Mutating a helical minibinder against a Methylacidiphilum peroxiredoxin

The starting design is an 85-residue minibinder that lays its second and third helices against a peroxiredoxin from Methylacidiphilum. All structures and mutational effects described here come from computation, with no experimental measurement behind them.

Target sequence: MIKILTFILTVSRQSSRYQQFLEKLFFYHNQGYQIYIFCLDEGVKEIESLATLAEGVHVLGCAYANQARSLPVIEKATYGGLGLLADLIFGSDLIMAF

Starting design: MTKKEIIKVARILGEEIIEELAKNGVDEKDIEKIQKEVDELDKFLDVLAEKVEDEEDAEIIISSVLDLLFEKASEMIIAEKEKKN

Predicted structure:
């Protein structure tokens, strides 16, 4: 059975916690986890760079936060609200936040 | 705070957001939009406690979601006050 890990990312690369996020991301991806990253708040700034990172890493974002920051909609990313977040939480084996 | 305490506070704050919208005369249709989001938050709160690694992760997620709802509600309240003035 493939394990599913969802990261809730609330910070951009300007935060010291972003490097901690990347270290966990690569660690669990190397363990064979299917990875979802749901970006909230400042985390939506990283959608574009994360969307092309690797196979098995799926990027999603808060549509409201993205629009509020006048950021482009990235074709490979999925956008939604709290209903989408809830679906990820219910479908995940493990959840981490940054 | 424990995960259970965080969840309890989150439910109280969700109810307070809805009450504040009503107190400030926000249109019922707009209140319903925020109520649906509060309902989505409520749906996953208990499951969140089971699946996050620690209390800090739960706090980050829940506070970010509540901040989002607060900002949306504040925008509606400000817009409503501007119509009256």

On the binder's second helix, Glu40, Phe44 and Val47 cover a largely hydrophobic target stretch from Leu82 to Phe90, while Lys51 hydrogen bonds to the target backbone. On the third, Asp57, Ile60 and Ile61 meet the target strand around Ala97, Val65 and Leu69 touch target Leu82, and Leu68, Lys72 and Glu75 gather around target Tyr64. This design is the first running best, and all mutations are in the binder.

The first mutant changes lysine 4 to glutamate, glutamate 40 to isoleucine and aspartate 57 to glutamate, and its predicted affinity is much lower. Position 4 lies outside the interface. Ile40 keeps target Leu82 but loses Gly83, and Glu57 lacks the aspartate's hydrogen bond to the backbone of target Ala97. Binder Lys51 also loses backbone bonds. No single mutation can be blamed from this result.

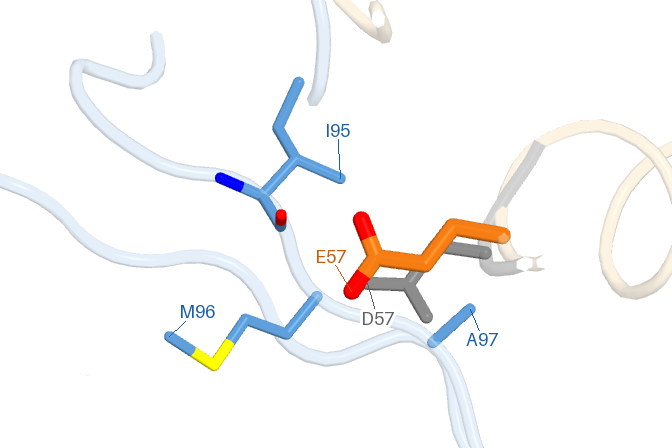
Aspartate 57 to glutamate beside target Ile95, Met96 and Ala97, with the old side chain gray, the new one orange and the target's residues blue. Dashes in these pictures mark polar contacts in a single prediction; the text counts only contacts that most of the models share.

Isoleucine 61 to glutamate underperforms badly in silico. The isoleucine sits against Ile8 and Ala97 on the target's strands, and the mutant has no reliable bound arrangement. Burying a charge in this nonpolar spot is the likely cost.

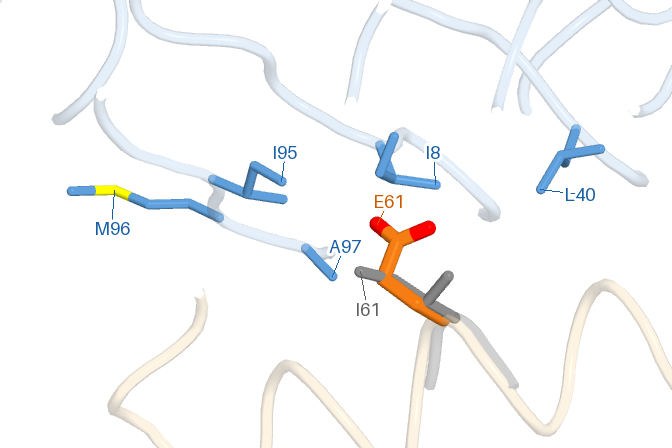
Isoleucine 61 to glutamate, overlaid on the earlier design's pose, with target Ile8, Leu40, Ile95, Met96 and Ala97.

With aspartate 57 to glutamate alone, the design is far less likely to bind, by the model. Glu57 still touches target Met96 and Ala97 and keeps the backbone hydrogen bond. However, binder Lys51 loses its bonds to target Ile89 and Ile95, and binder Ile60 leaves target Thr10. The extra methylene may nudge the binder out of position.

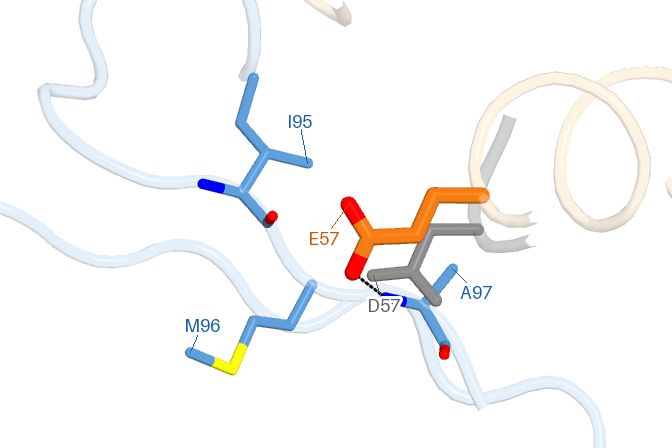
Aspartate 57 to glutamate beside target Ile95, Met96 and Ala97.

Combining glutamate 40 to aspartate, valine 65 to isoleucine and leucine 69 to arginine lowers predicted affinity sharply. All three positions face target Leu82. Ile65 maintains contact, but the shorter Asp40 and charged Arg69 only graze it. Poorer cover for that leucine is a plausible cause.

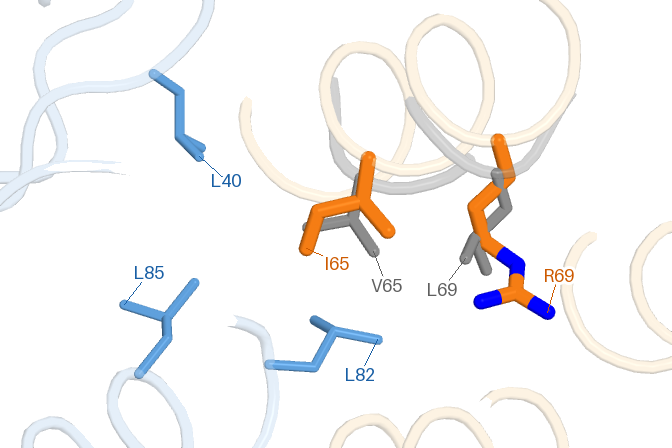
Valine 65 to isoleucine and leucine 69 to arginine near target Leu40, Leu82 and Leu85.

Leucine 68 to tyrosine leaves predicted affinity about level. The ring keeps the leucine's contacts with target Cys62 and Tyr64 and also reaches Leu82. There seems to be room for an aromatic group without a clear benefit, and Leu68 stays.

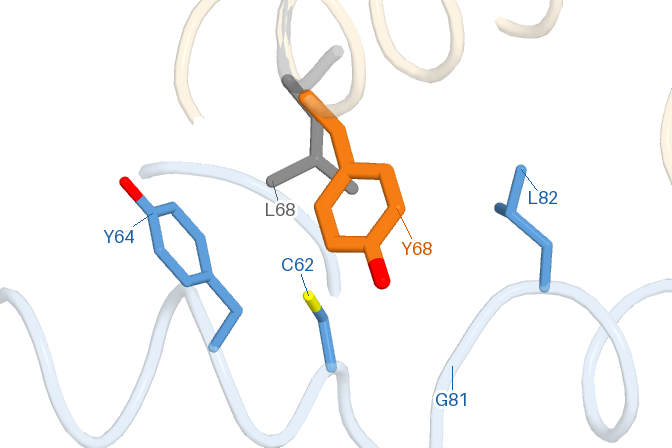
Leucine 68 to tyrosine among target Cys62, Tyr64, Gly81 and Leu82.

A mutant with glutamate 53 to aspartate and lysine 72 to tryptophan performs much like the running best in silico. Loop position 53 gives up a faint contact with target Ile95 and Met96, and Trp72 leans on target Tyr64 as the lysine did. Binder Lys51 loses backbone bonds here too, so that loss need not be costly. Neither mutation is kept.

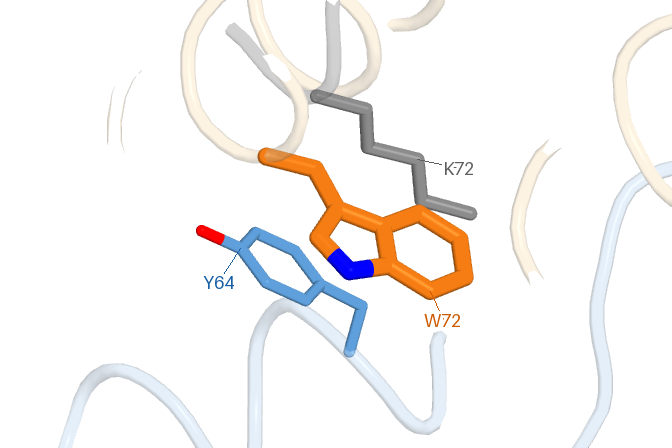
Lysine 72 to tryptophan beside target Tyr64.

Glutamate 53 to lysine, serine 64 to leucine and leucine 69 to histidine together make binding much less likely, by the model. The original Glu53 and Ser64 hardly reach the target, whereas Leu69 rests on target Leu82. A more polar histidine may suit that contact poorly, but the mutant's placement is too uncertain to tell.

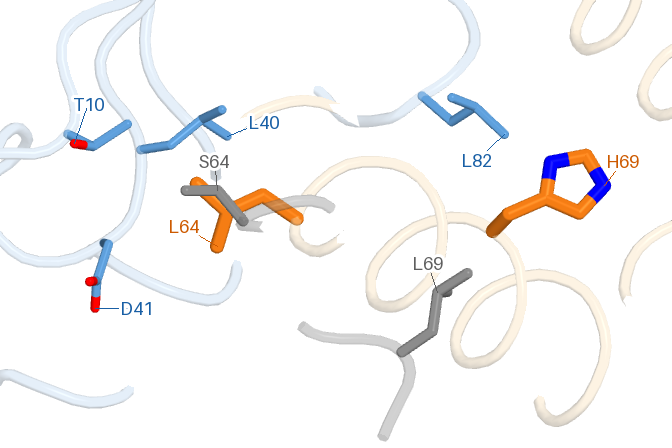
Serine 64 to leucine and leucine 69 to histidine with target Thr10, Leu40, Asp41 and Leu82.

Predicted affinity falls steeply with glutamate 37 to arginine, isoleucine 61 to lysine and leucine 68 to valine. No dependable complex emerges. Glu37 only brushed target Leu82, but Lys61 again brings charge to target Ile8 and Ala97, and Val68 offers less reach toward target Cys62 and Tyr64. Either could contribute.

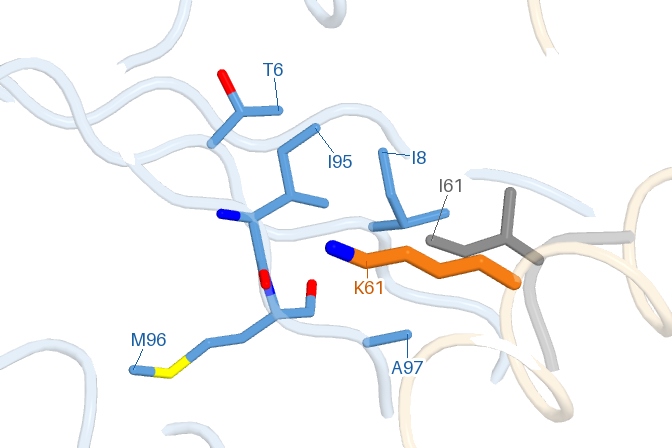
Isoleucine 61 to lysine, overlaid on the earlier design's pose, with target Thr6, Ile8, Ile95, Met96 and Ala97.

Serine 64 to lysine outperforms the starting design in silico. The serine scarcely reaches target Thr10 and Leu40. The longer lysine lies against Thr10 and forms a salt bridge with target Asp41, and this charge pairing probably accounts for the gain. The mutant becomes the running best.

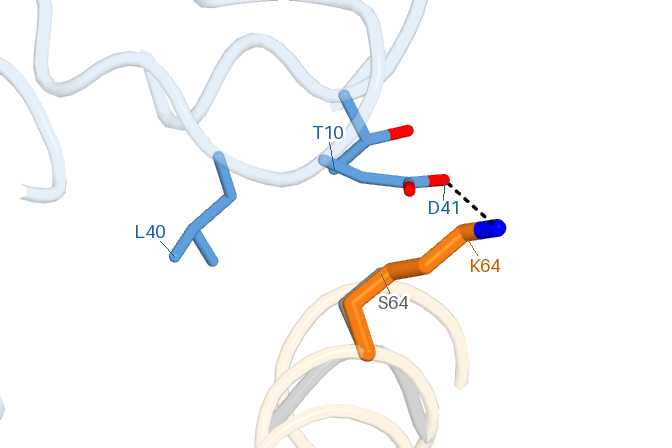
Serine 64 to lysine near target Thr10, Leu40 and Asp41.

Adding valine 47 to threonine and lysine 83 to alanine gives higher predicted affinity. Threonine, similar in shape to valine, keeps target Phe90 and adds Ile89, while binder Glu53 gains a backbone hydrogen bond with target Ile95. Position 83 has no lasting target contact either way. The credit cannot be divided, and both mutations are carried forward.

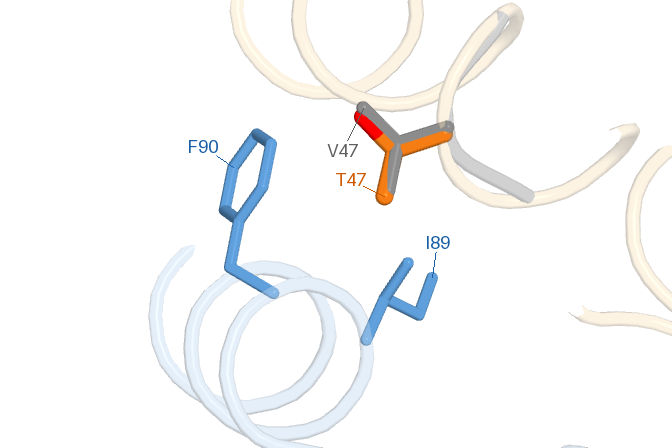
Valine 47 to threonine beside target Ile89 and Phe90.

The mutant with isoleucine 18 to valine and glutamate 32 to aspartate underperforms the running best by a wide margin in silico. Neither position engages the target before or after, so direct contacts offer no explanation. Binder Phe44 loses target Phe90, and binder Leu48 loses target Ile89 and Ile95, which may reflect a shift within the binder's helices.

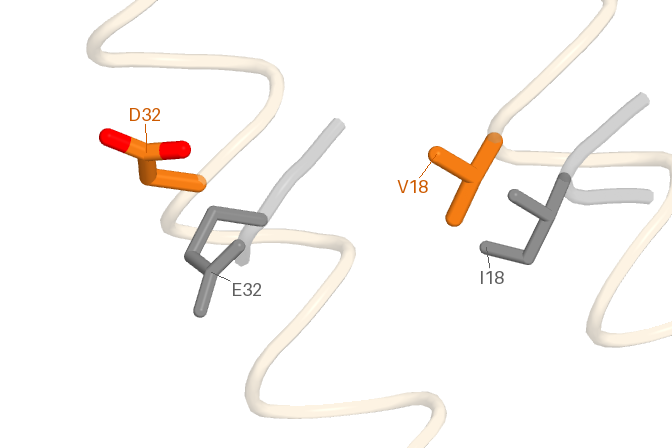
Isoleucine 18 to valine and glutamate 32 to aspartate, with no target residue near enough to draw.

For glutamate 37 to tyrosine, glutamate 53 to leucine and glutamate 71 to tryptophan, predicted affinity is far lower. Tyr37 makes fuller contact with target Leu82, Leu53 trades the backbone bond to target Ile95 for nonpolar contact, and Trp71 stays on target Tyr64. Meanwhile binder Phe44, Leu48 and Leu69 each lose a partner, so the new bulk may disturb existing packing.

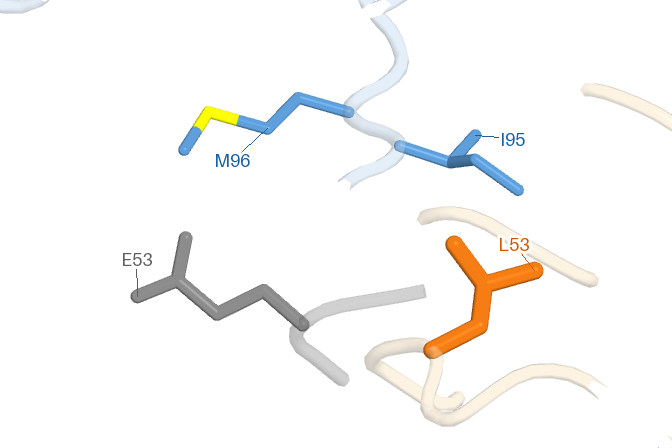
Glutamate 53 to leucine beside target Ile95 and Met96.

Changing aspartate 57 to phenylalanine and isoleucine 61 to phenylalanine leaves the design much less likely to bind, by the model. Both original residues fit against target Ala97, and the mutant cannot be placed with confidence. Two rings may be more than the space over this strand allows.

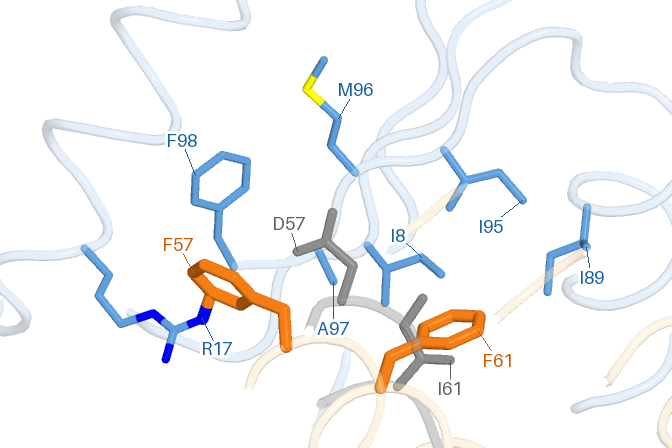
Aspartate 57 and isoleucine 61, each to phenylalanine, with target Ile8, Arg17, Ile89, Ile95, Met96, Ala97 and Phe98.

Glutamate 40 to tyrosine, phenylalanine 44 to tryptophan and lysine 64 to tyrosine underperform heavily in silico as a set. Tyr40 loses target Leu82, Trp44 loses target Leu85, and the tyrosine at binder position 64 meets target Leu40 but gives up the salt bridge to Asp41. The third helix also sheds contacts with target Tyr64. Any of these losses could matter.

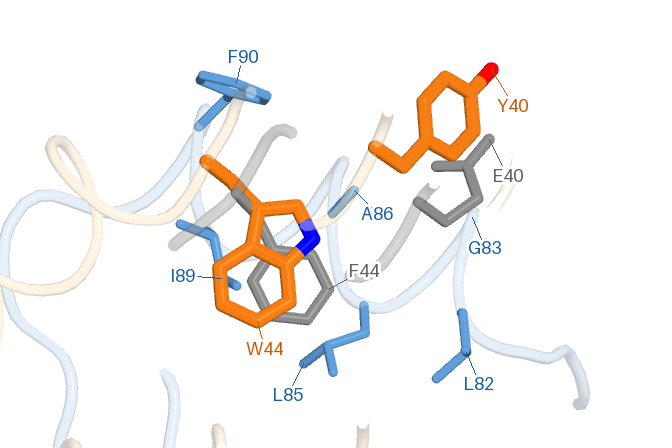
Phenylalanine 44 to tryptophan and glutamate 40 to tyrosine with target Leu82, Gly83, Leu85, Ala86, Ile89 and Phe90.

With glutamate 40 to isoleucine, glutamate 55 to alanine and glutamate 71 to serine, predicted affinity is higher. Ile40 covers target Leu82 and Gly83 as the glutamate did, but without a charge. Ser71 keeps target Tyr64, position 55 remains outside the interface, and binder Asp57 regains its bond to target Ala97. Nonpolar cover or reduced negative charge may help, though neither is tested alone. Ile40 also appeared in the first mutant, where Glu57 is enough to explain the drop. All three mutations join the running best.

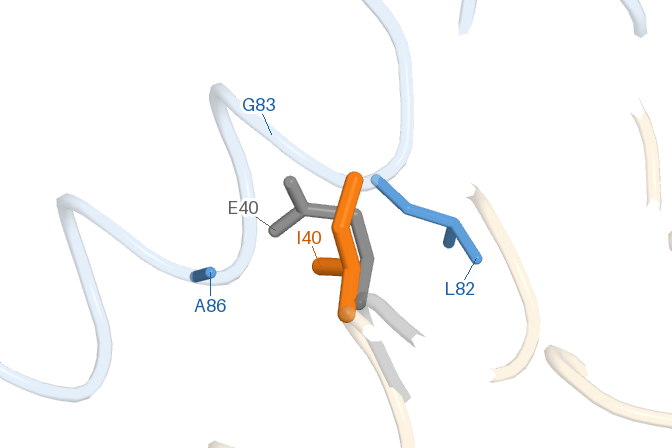
Glutamate 40 to isoleucine beside target Leu82, Gly83 and Ala86.

Lysine 51 to phenylalanine, isoleucine 61 to methionine and glutamate 75 to valine make binding far less likely, by the model, and yield no trustworthy pose. Phenylalanine cannot reproduce the lysine side chain's hydrogen bonds to the backbone of target Ile89, Phe90 and Ser92, nor valine the glutamate's bond to target Tyr64. Methionine also reshapes the contact with target Ile8 and Ala97. Their separate effects are unknown.

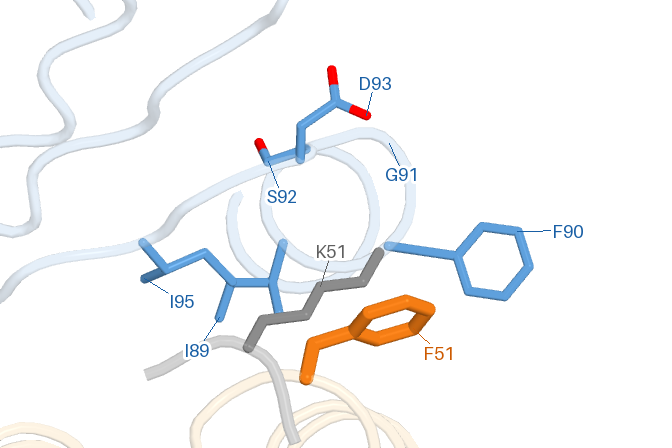
Lysine 51 to phenylalanine with target Ile89, Phe90, Gly91, Ser92, Asp93 and Ile95.

The best design overall carries Ile40, Thr47, Ala55, Lys64, Ser71 and Ala83. Its modelled interface is confident, and its predicted affinity is much higher than that of the starting design.

Final design: MTKKEIIKVARILGEEIIEELAKNGVDEKDIEKIQKEVDILDKFLDTLAEKVEDAEDAEIIISKVLDLLFSKASEMIIAEKEAKN

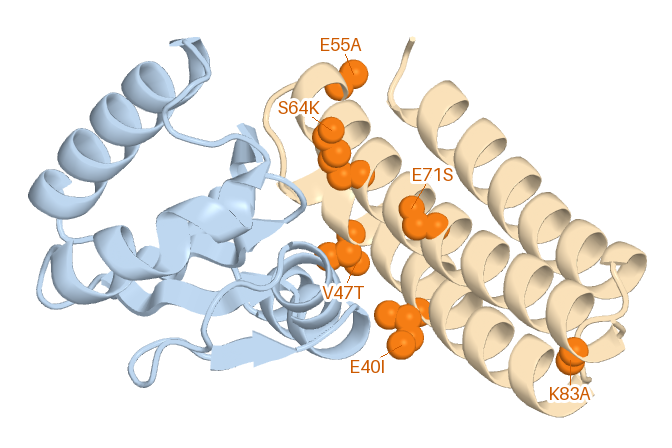
The final complex, with the target pale blue, the binder pale orange and side chains that differ from the start as orange spheres.

For this target, the predictions favor close-fitting, mostly nonpolar cover of the stretch from Leu82 to Phe90 and of Ile95, supplied by binder Ile40, Phe44, Thr47, Leu48, Val65 and Leu69. Against the strand at target Ala97, they favor a short aspartate at binder position 57 and isoleucine at 61. Every mutant replacing either does much worse, although only the glutamate replacements are tested alone.

Among polar contacts, the best support is for binder Lys64 pairing with target Asp41. Binder Lys51 on the target backbone and Glu75 on target Tyr64 are worth keeping on weaker evidence, while binder positions 68 and 72 appear to tolerate aromatic rings without gain. The predictions argue against charge at position 61, extra length at 57, several bulky additions at once, and assuming that residues outside the interface are free to change.